# Reading a minibinder interface on a VapC toxin

A phenylalanine on one of the target's helices is the landmark of this site. Leucines and an isoleucine extend it into a nonpolar patch, bordered by polar and charged side chains. The target is a type II toxin-antitoxin system VapC family toxin from Flavobacteriales, possibly a single domain of it, and the binder is a 75-residue minibinder.

Target sequence: MRILIDANIIIYSAHKDKESLRKWLQKQSLSISSINQLEVLGYHKITKEEIVLSKNFFSLCQIISITQTIIEEAIKFRQEKSMSLGDSIVAASAKENNLPIATANIKDFEHI

Starting binder: MTEADKRDVRQMAEMKVLIKKVKAKPLKKDIYRYFYVKDKYITGAKNRGKEISPEDKEFLLEVFFLLYRLIILGQ

Folding the sequences together gives this model.
């Protein structure tokens, strides 16, 4: 299945007791927004090890570009309710590409 | 089988040997060699327009989680 992930689900799923989640993720076609690449790789305190591991992970994903259409949809989302810039772009990217979202914030997906 | 296909097979086999070594004893030299071989494998497949098999993607992601736990989480 094609899914849009954020970096937090990957960190969450890496813990020892999340083997079922890791096995499920391993069978999916993973996509990630380029906003998440910016957030991860652009962190001013990122270590060399984190850079190597993050780039390793991104090489296994399809990267979804931030298009003007996605920006316009993210604008609408933020006008409707309080959202971070990153969350609005992820939500808009998922909607525009018809992708379900996998995130560590399970409350946002209780109705899915 | 092309020479590029034979190289892909050798690279995957080397990655699997390296990960067995890392599981037994996580030495930096073996971890960095793994990343180097993986990068060549991925880049080579992309340059030829070759889709990486679902099995190989599963392996590569499994290794990512292992290395993340070892290097970042200290587990």
């Amino acid at each position: 299945m094609r899914i849009l992930i954020d970096a937090n689900i990957i960190i969450y799923s890496a813990h020892k007791d999340k083997e079922s989640l890791r096995k499920w993720l391993q069978k999916q076609s993973l996509s990630i927004s380029s906003i998440n690449q910016l957030e991860v790789l652009g962190y001013h305190k990122i270590t060399k090890e984190e850079i190597v591991l993050s780039k390793n992970f991104f090489s296994l994903c399809q990267i979804i570009s931030i298009t003007q259409t996605i920006i316009e949809e993210a604008i609408k989302f933020r006008q409707e309710k309080s959202m971070s810039l990153g969350d609005s772009i992820v939500a808009a990217s998922a909607k525009e590409n018809n992708l379900p979202i996998a995130t560590a914030n399970i409350k946002d997906f209780e109705h899915i | 089988m092309t020479e590029a296909d034979k190289r892909d097979v050798r690279q995957m086999a080397e990655m699997k040997v390296l990960i067995k070594k890392v599981k037994a004893k996580p030495l930096k030299k073996d971890i960095y060699r793994y990343f180097y071989v993986k990068d060549k494998y991925i880049t080579g497949a992309k340059n030829r327009g070759k889709e990486i098999s679902p099995e190989d993607k599963e392996f590569l992601l499994e290794v990512f989680f292992l290395l993340y736990r070892l290097i970042i989480l200290g587990q």

Every structure and binding outcome here comes from computation, and none is measured.

At the start, the binder's third helix lays Leu61, Phe64, Phe65, Tyr68, Ile71 and Ile72 along the target, with Leu61 and Phe64 meeting the landmark, Phe57. Its second helix adds Phe35 and Lys38. Each step alters the running best, initially this design, and is compared with it.

## 1. K29A

Relative to the running best, K29A seems to leave predicted complex formation unaffected. Binder position 29, in the second helix, makes no steady target contact as lysine or alanine, so the shorter side chain has little to lose. The change is not kept.

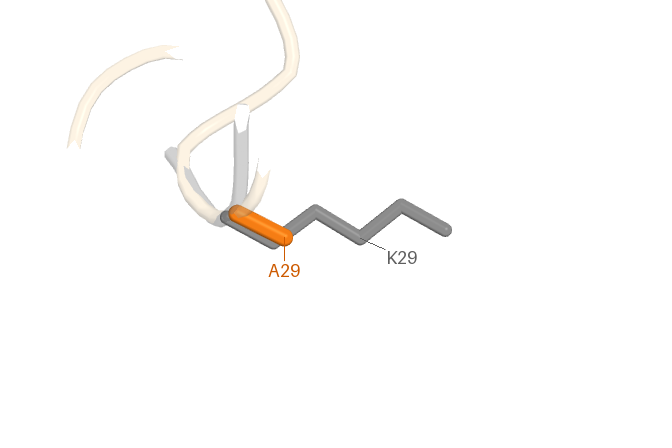
K29A, with no target residue near enough to draw; in all close-ups the old side chain is gray, the new one orange and target residues blue. Dashes in these pictures mark polar contacts in a single prediction; the text goes by what most predictions agree on, which may be fewer bonds.

## 2. M12I

Were the binder to take on M12I, predicted binding would stay about the same. Neither methionine nor isoleucine at this first-helix position touches the target consistently, and Met12 stays.

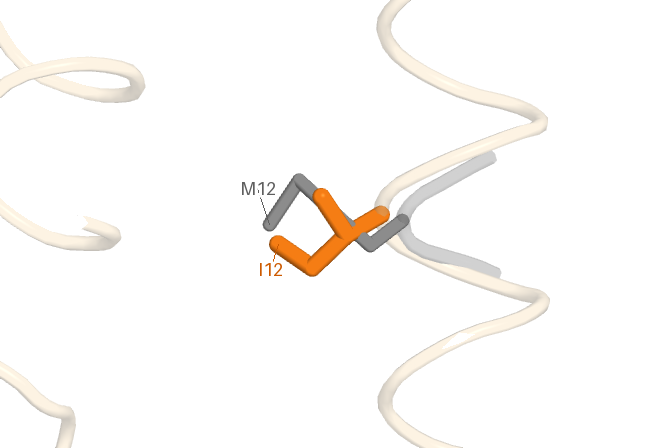
M12I, with no target residue close enough to show.

## 3. F65E

It seems that F65E, placed in the running best, is strongly unfavorable to predicted binding. The binder's Phe65 packs against target Ile10, Ser13, Ala14 and Arg22. Glutamate still reaches Arg22 and hydrogen-bonds to target Ser13 and Gln26, but abandons Ile10 and Ala14. The new bonds probably cannot repay the loss of a ring covering nonpolar surface, especially as a carboxylate is costly to take out of water. Phe65 stays.

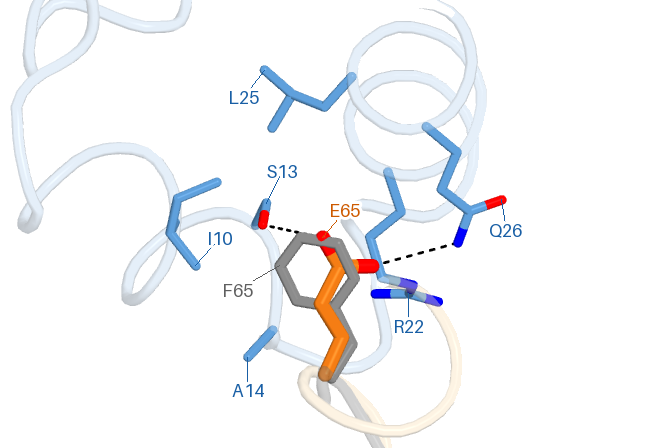
F65E beside target Ile10, Ser13, Ala14, Arg22, Leu25 and Gln26.

## 4. I71G

Under I71G, predicted affinity goes down sharply. The binder's Ile71 rests against target Glu49 and Leu53, while the glycine variant yields no reliable bound structure to inspect. Glycine removes the side chain and tends to destabilize helices, and either effect could be responsible. Ile71 stays.

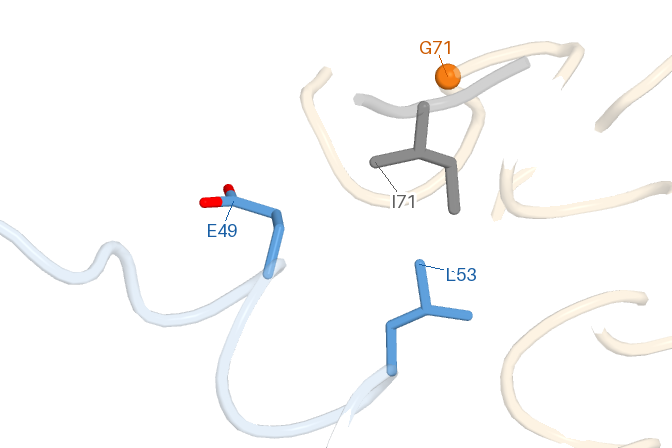
I71G beside target Glu49 and Leu53.

## 5. K38M + A45K + R69M

Relative to the running best, K38M + A45K + R69M seems to favor complex formation in the model. At binder position 38, methionine gives up lysine's hydrogen bond to target Ser59, keeps contact with Asn56 and reaches Leu60. Position 45 has no steady partner before or after.

The binder's Arg69 touches target Ala14 but lies near the like charge of Arg22, whereas Met69 packs against both of them and Lys16. Elsewhere, binder Ile42 picks up target Ser59, and binder Leu73 lets go of target His15. Added nonpolar packing and reduced repulsion are plausible reasons, though no single change can be credited. All three are carried forward.

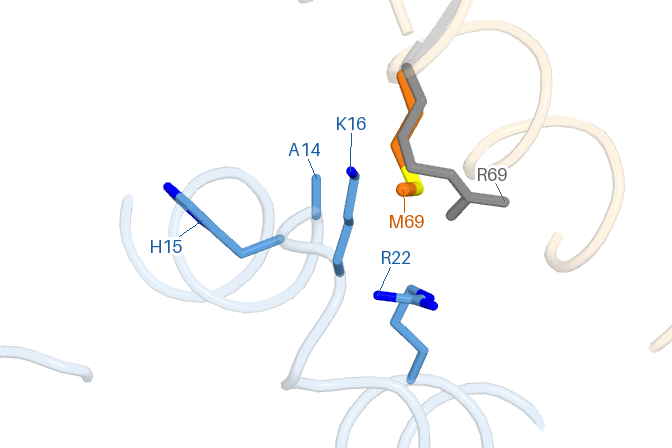
R69M beside target Ala14, His15, Lys16 and Arg22.

## 6. M69D

Were the binder to take on M69D, the predicted result would be a loss of binding. One might expect aspartate to suit target Lys16 and Arg22, yet it makes no steady contact, and methionine's packing on those residues and Ala14 disappears. Binder Gln75 also loses target Lys16. Aspartate may simply be too short, since an opposite charge helps little if it cannot reach its partner. Met69 stays.

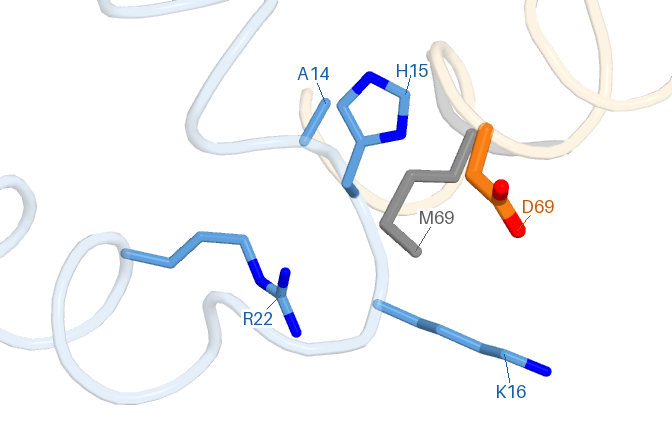
M69D beside target Ala14, His15, Lys16 and Arg22.

## 7. E58S + L61R + E62L

It seems that E58S + L61R + E62L is highly unfavorable to predicted binding. Binder Ser58 hydrogen-bonds to target Gln26 but forfeits glutamate's salt bridge with Lys27. Binder Leu62 touches target Gln26, as its predecessor does.

Binder Arg61 hydrogen-bonds to target Gln26 and the backbone of Gln28, keeps Phe57 and adds Leu30, but loses Leu60. A charge in this nonpolar patch and the missing salt bridge could each outweigh the new bonds. The set is dropped.

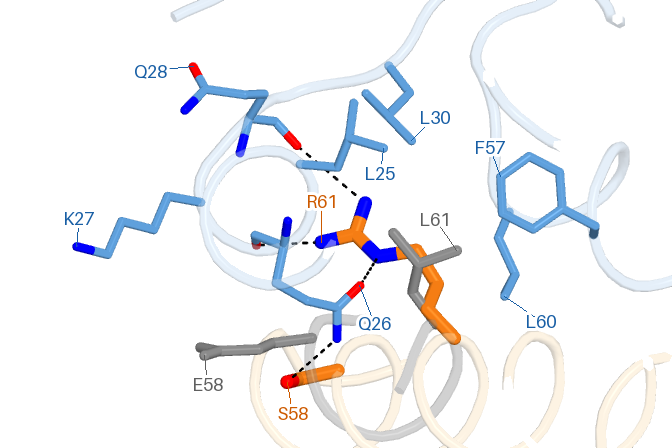
L61R and E58S beside target Gln26, Lys27, Gln28, Leu30, Phe57 and Leu60.

## 8. F35I + E62K + F65Y

Under F35I + E62K + F65Y, computed affinity falls steeply. Binder Ile35 retains target Val52 but loses the ring's contact with Leu53, and binder Lys62 only grazes target Gln26. Binder Tyr65 holds target Arg22 while slipping off Ile10 and Ala14. Binder Ile72 loses target Leu53 too, although Leu67 gains it. Thinner nonpolar packing is a likely cause, with the blame unassigned among the three changes. None is kept.

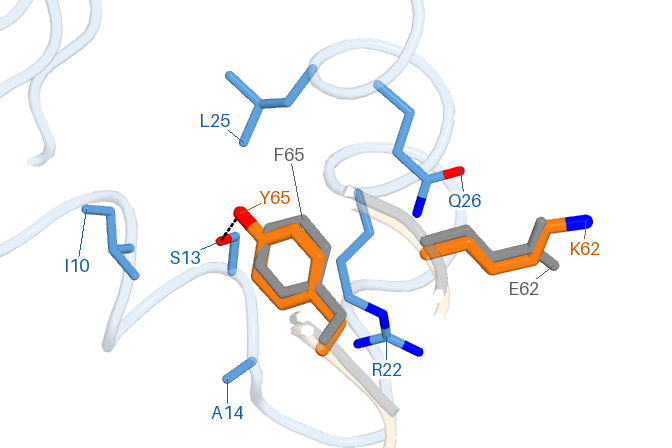
F65Y and E62K beside target Ile10, Ser13, Ala14, Arg22, Leu25 and Gln26.

## 9. K25E

Relative to the running best, K25E appears to make no difference to modelled complex formation. This binder loop position has no steady target contact with either charge, which probably explains why the reversal goes unnoticed. Lys25 stays.

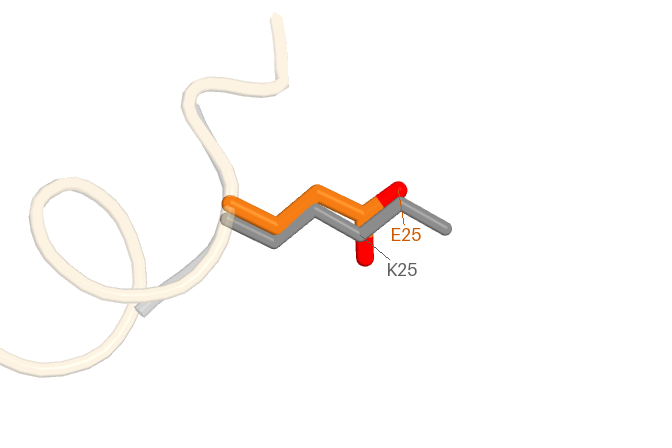
K25E, with no target residue in drawing range.

## 10. L61F + F64I + F65Y

Were the binder to take on L61F + F64I + F65Y, the result would be a large predicted loss of binding. Binder Phe61 keeps leucine's partners and adds target Leu30, and this time binder Tyr65 keeps those of phenylalanine. Binder Ile64, however, touches only target Phe57, whereas Phe64 also spans Ile10 and Leu53.

Binder Leu67 and Tyr68 pick up these vacated contacts, while the salt bridge from binder Glu58 to target Lys27 breaks. The pattern suggests that shape matters even when side chains remain largely nonpolar, but it does not isolate a culprit. The set is dropped.

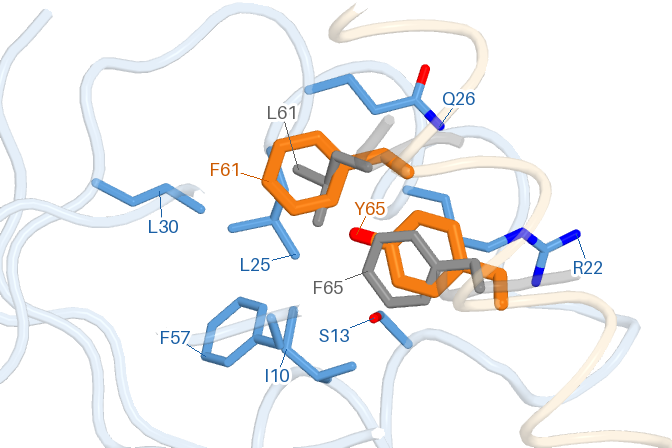
F65Y and L61F beside target Ile10, Arg22, Leu25, Gln26, Leu30 and Phe57.

## 11. K28E

It seems that K28E is inconsequential for predicted binding. Neither lysine nor glutamate at this position in the binder's second helix engages the target steadily. Lys28 stays.

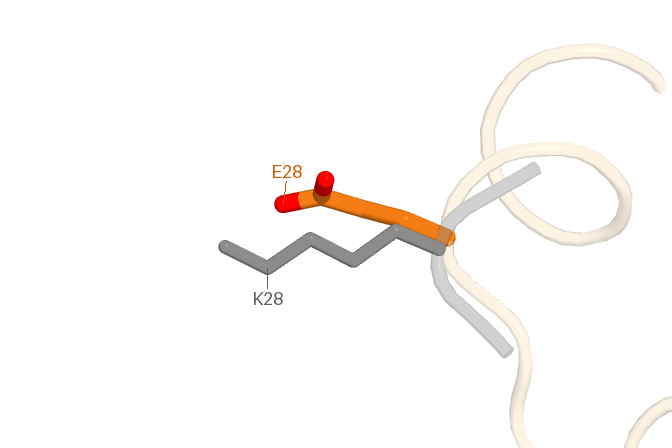
K28E, with no target residue nearby to display.

## 12. F35Y + L61H + F65Y

Under F35Y + L61H + F65Y, predicted affinity drops greatly. No trustworthy bound arrangement emerges, so the new contacts are unknown. Each change adds polarity where the binder covers nonpolar target residues: Val52 and Leu53 for position 35, Phe57 and Leu60 for 61, and Ile10 and Ala14 for 65. Burying those polar groups may be costly. Tyr65 recurs in steps 8, 10 and 12, but always with other changes, so it remains only a suspect. The set is dropped.

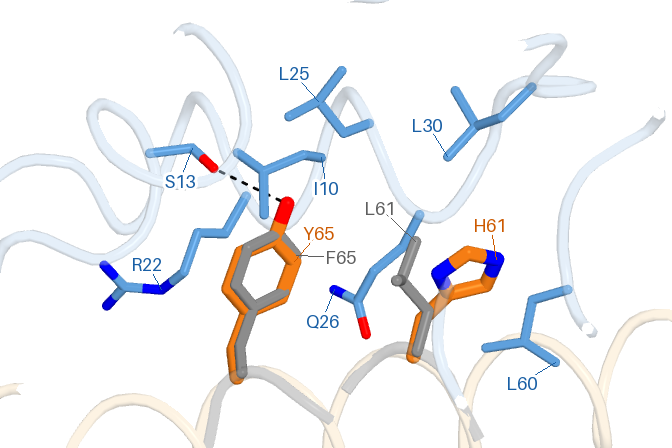
F65Y and L61H beside target Ile10, Arg22, Leu25, Gln26, Leu30 and Leu60.

## 13. E55D

Relative to the running best, E55D seems to leave computed complex formation as it is. The change preserves the charge at a position in the binder's third helix that has no steady target partner in either form. Glu55 stays.

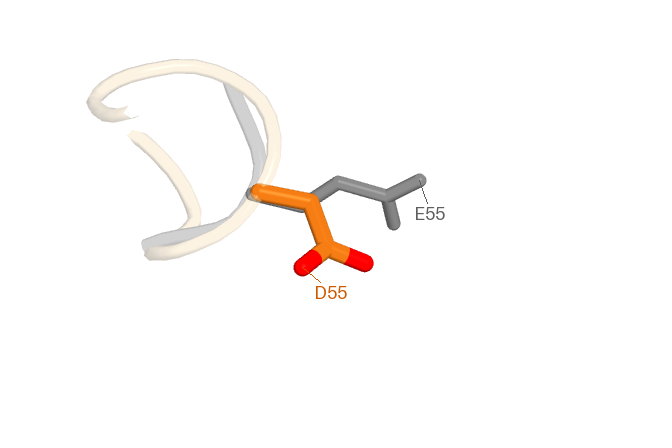
E55D, with no target residue close enough to appear.

## 14. L73I

Were the binder to take on L73I, essentially no change in binding would be expected. Both isomers pack against target Ala14 near the end of the binder's third helix, and binder Met69 gains a contact with target His15. This edge of the interface appears indifferent to where the side chain branches. Leu73 stays.

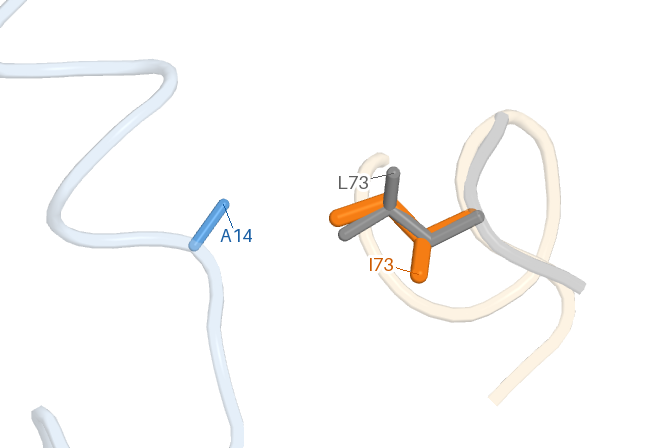
L73I beside target Ala14.

## 15. Y34L

It seems that Y34L, placed in the running best, is strongly favorable to predicted binding. Binder position 34 has no steady target contact as tyrosine or leucine, so direct contacts do not explain the result.

Its neighbors in the second helix do shift: binder Tyr32 and Phe35 gain packing on target Glu49, and binder Asp39 on target Val52. Meanwhile binder Ile42 leaves target Ser59, and binder Met69 leaves target Ala14. Leucine may help the helix settle against the target, though this is an inference. Y34L is carried forward.

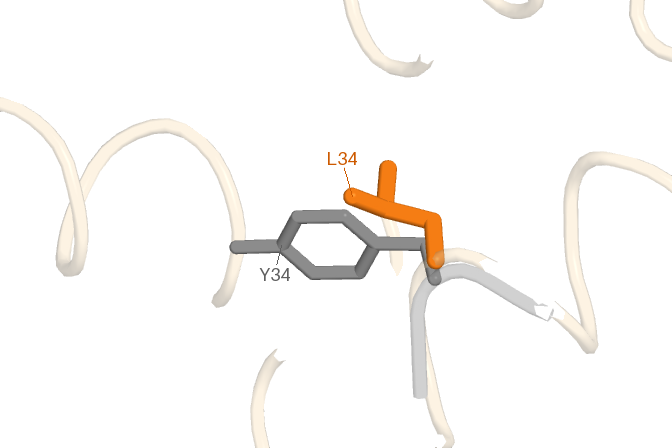
Y34L, with the old binder laid onto the new pose and no target residue near enough to draw.

## 16. M15L + F65W + M69R

Under M15L + F65W + M69R, predicted affinity holds steady. Binder position 15 remains without a steady partner. Binder Trp65 keeps target Ala14, Arg22 and Gln26, adds Ser13, Leu25 and Phe57, and hydrogen-bonds to the backbone of Ile10.

Binder Arg69 packs on target Ala14 and Lys16 but brings its charge near that lysine's, and binder Tyr32 loses target Glu49. Gains and losses may cancel, or each may be small. A larger ring at 65 and arginine at 69 are at least tolerated together. The set is not kept.

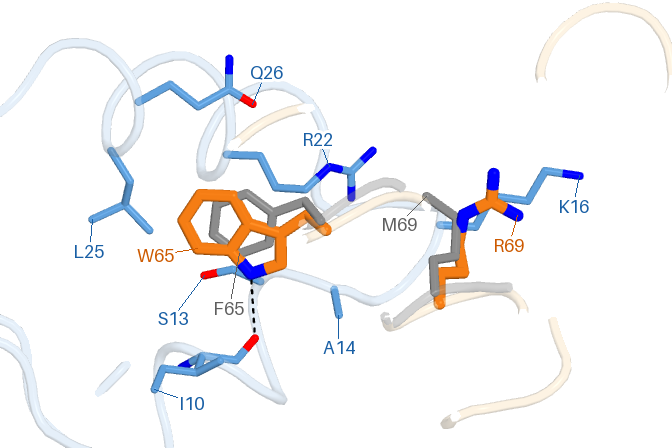
F65W and M69R beside target Ile10, Ser13, Ala14, Lys16, Arg22, Leu25 and Gln26.

## 17. L73V

Relative to the running best, L73V seems to leave predicted complex formation unaffected. Binder Leu73 now packs on target Ala14 and His15, while valine merely brushes Ile11 and Ala14. Binder Met69 gains target Ala14 and Arg22 as Phe65 loses Ala14. As in step 14, the exact side chain here appears to matter little. Leu73 stays.

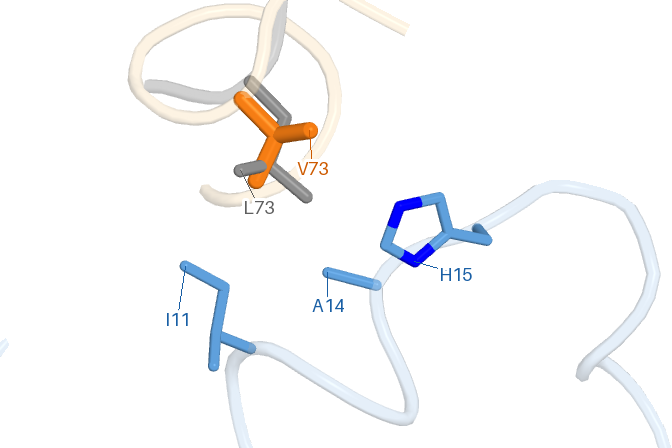
L73V beside target Ile11, Ala14 and His15.

## What this target wants from a binder

The best design overall comes from step 15 and carries Y34L + K38M + A45K + R69M. Its predicted binding is far better than the starting design's, and its interface is modelled with confidence.

Final binder: MTEADKRDVRQMAEMKVLIKKVKAKPLKKDIYRLFYVMDKYITGKKNRGKEISPEDKEFLLEVFFLLYMLIILGQ

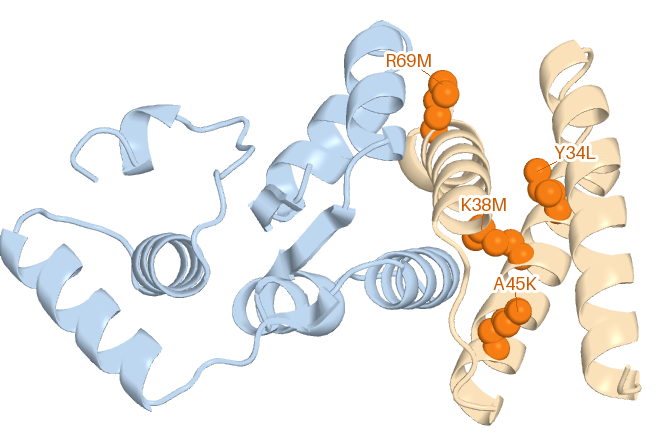
The final complex, with the target pale blue, the binder pale orange and side chains that differ from the start as orange spheres.

The predictions favor a nonpolar face on the binder's third helix: leucine at 61 against target Phe57 and Leu60, phenylalanine at 64 across Ile10, Leu53 and Phe57, a large ring at 65 over Ala14 and Arg22, and isoleucine at 71 against Glu49. Only 65 and 71 are probed singly among these. Binder Tyr68 and Ile72 complete the face but are never varied.

From the second helix, the favored design sets Phe35 on target Val52 and Leu53, places Met38 by Asn56, and has leucine at 34, whose benefit appears indirect. At the rim, it keeps Glu58 paired with target Lys27 and a long side chain at 69 that reaches Lys16. Binder position 73 accepts leucine, isoleucine or valine.

The predictions disfavor glutamate at 65, glycine at 71, aspartate at 69, and the combinations that shrink the rings at 35 or 64 or make 61 polar. Extra hydrogen bonds do not appear to compensate for lost nonpolar packing. Most changes away from the interface make little predicted difference, but position 34 shows that they can matter.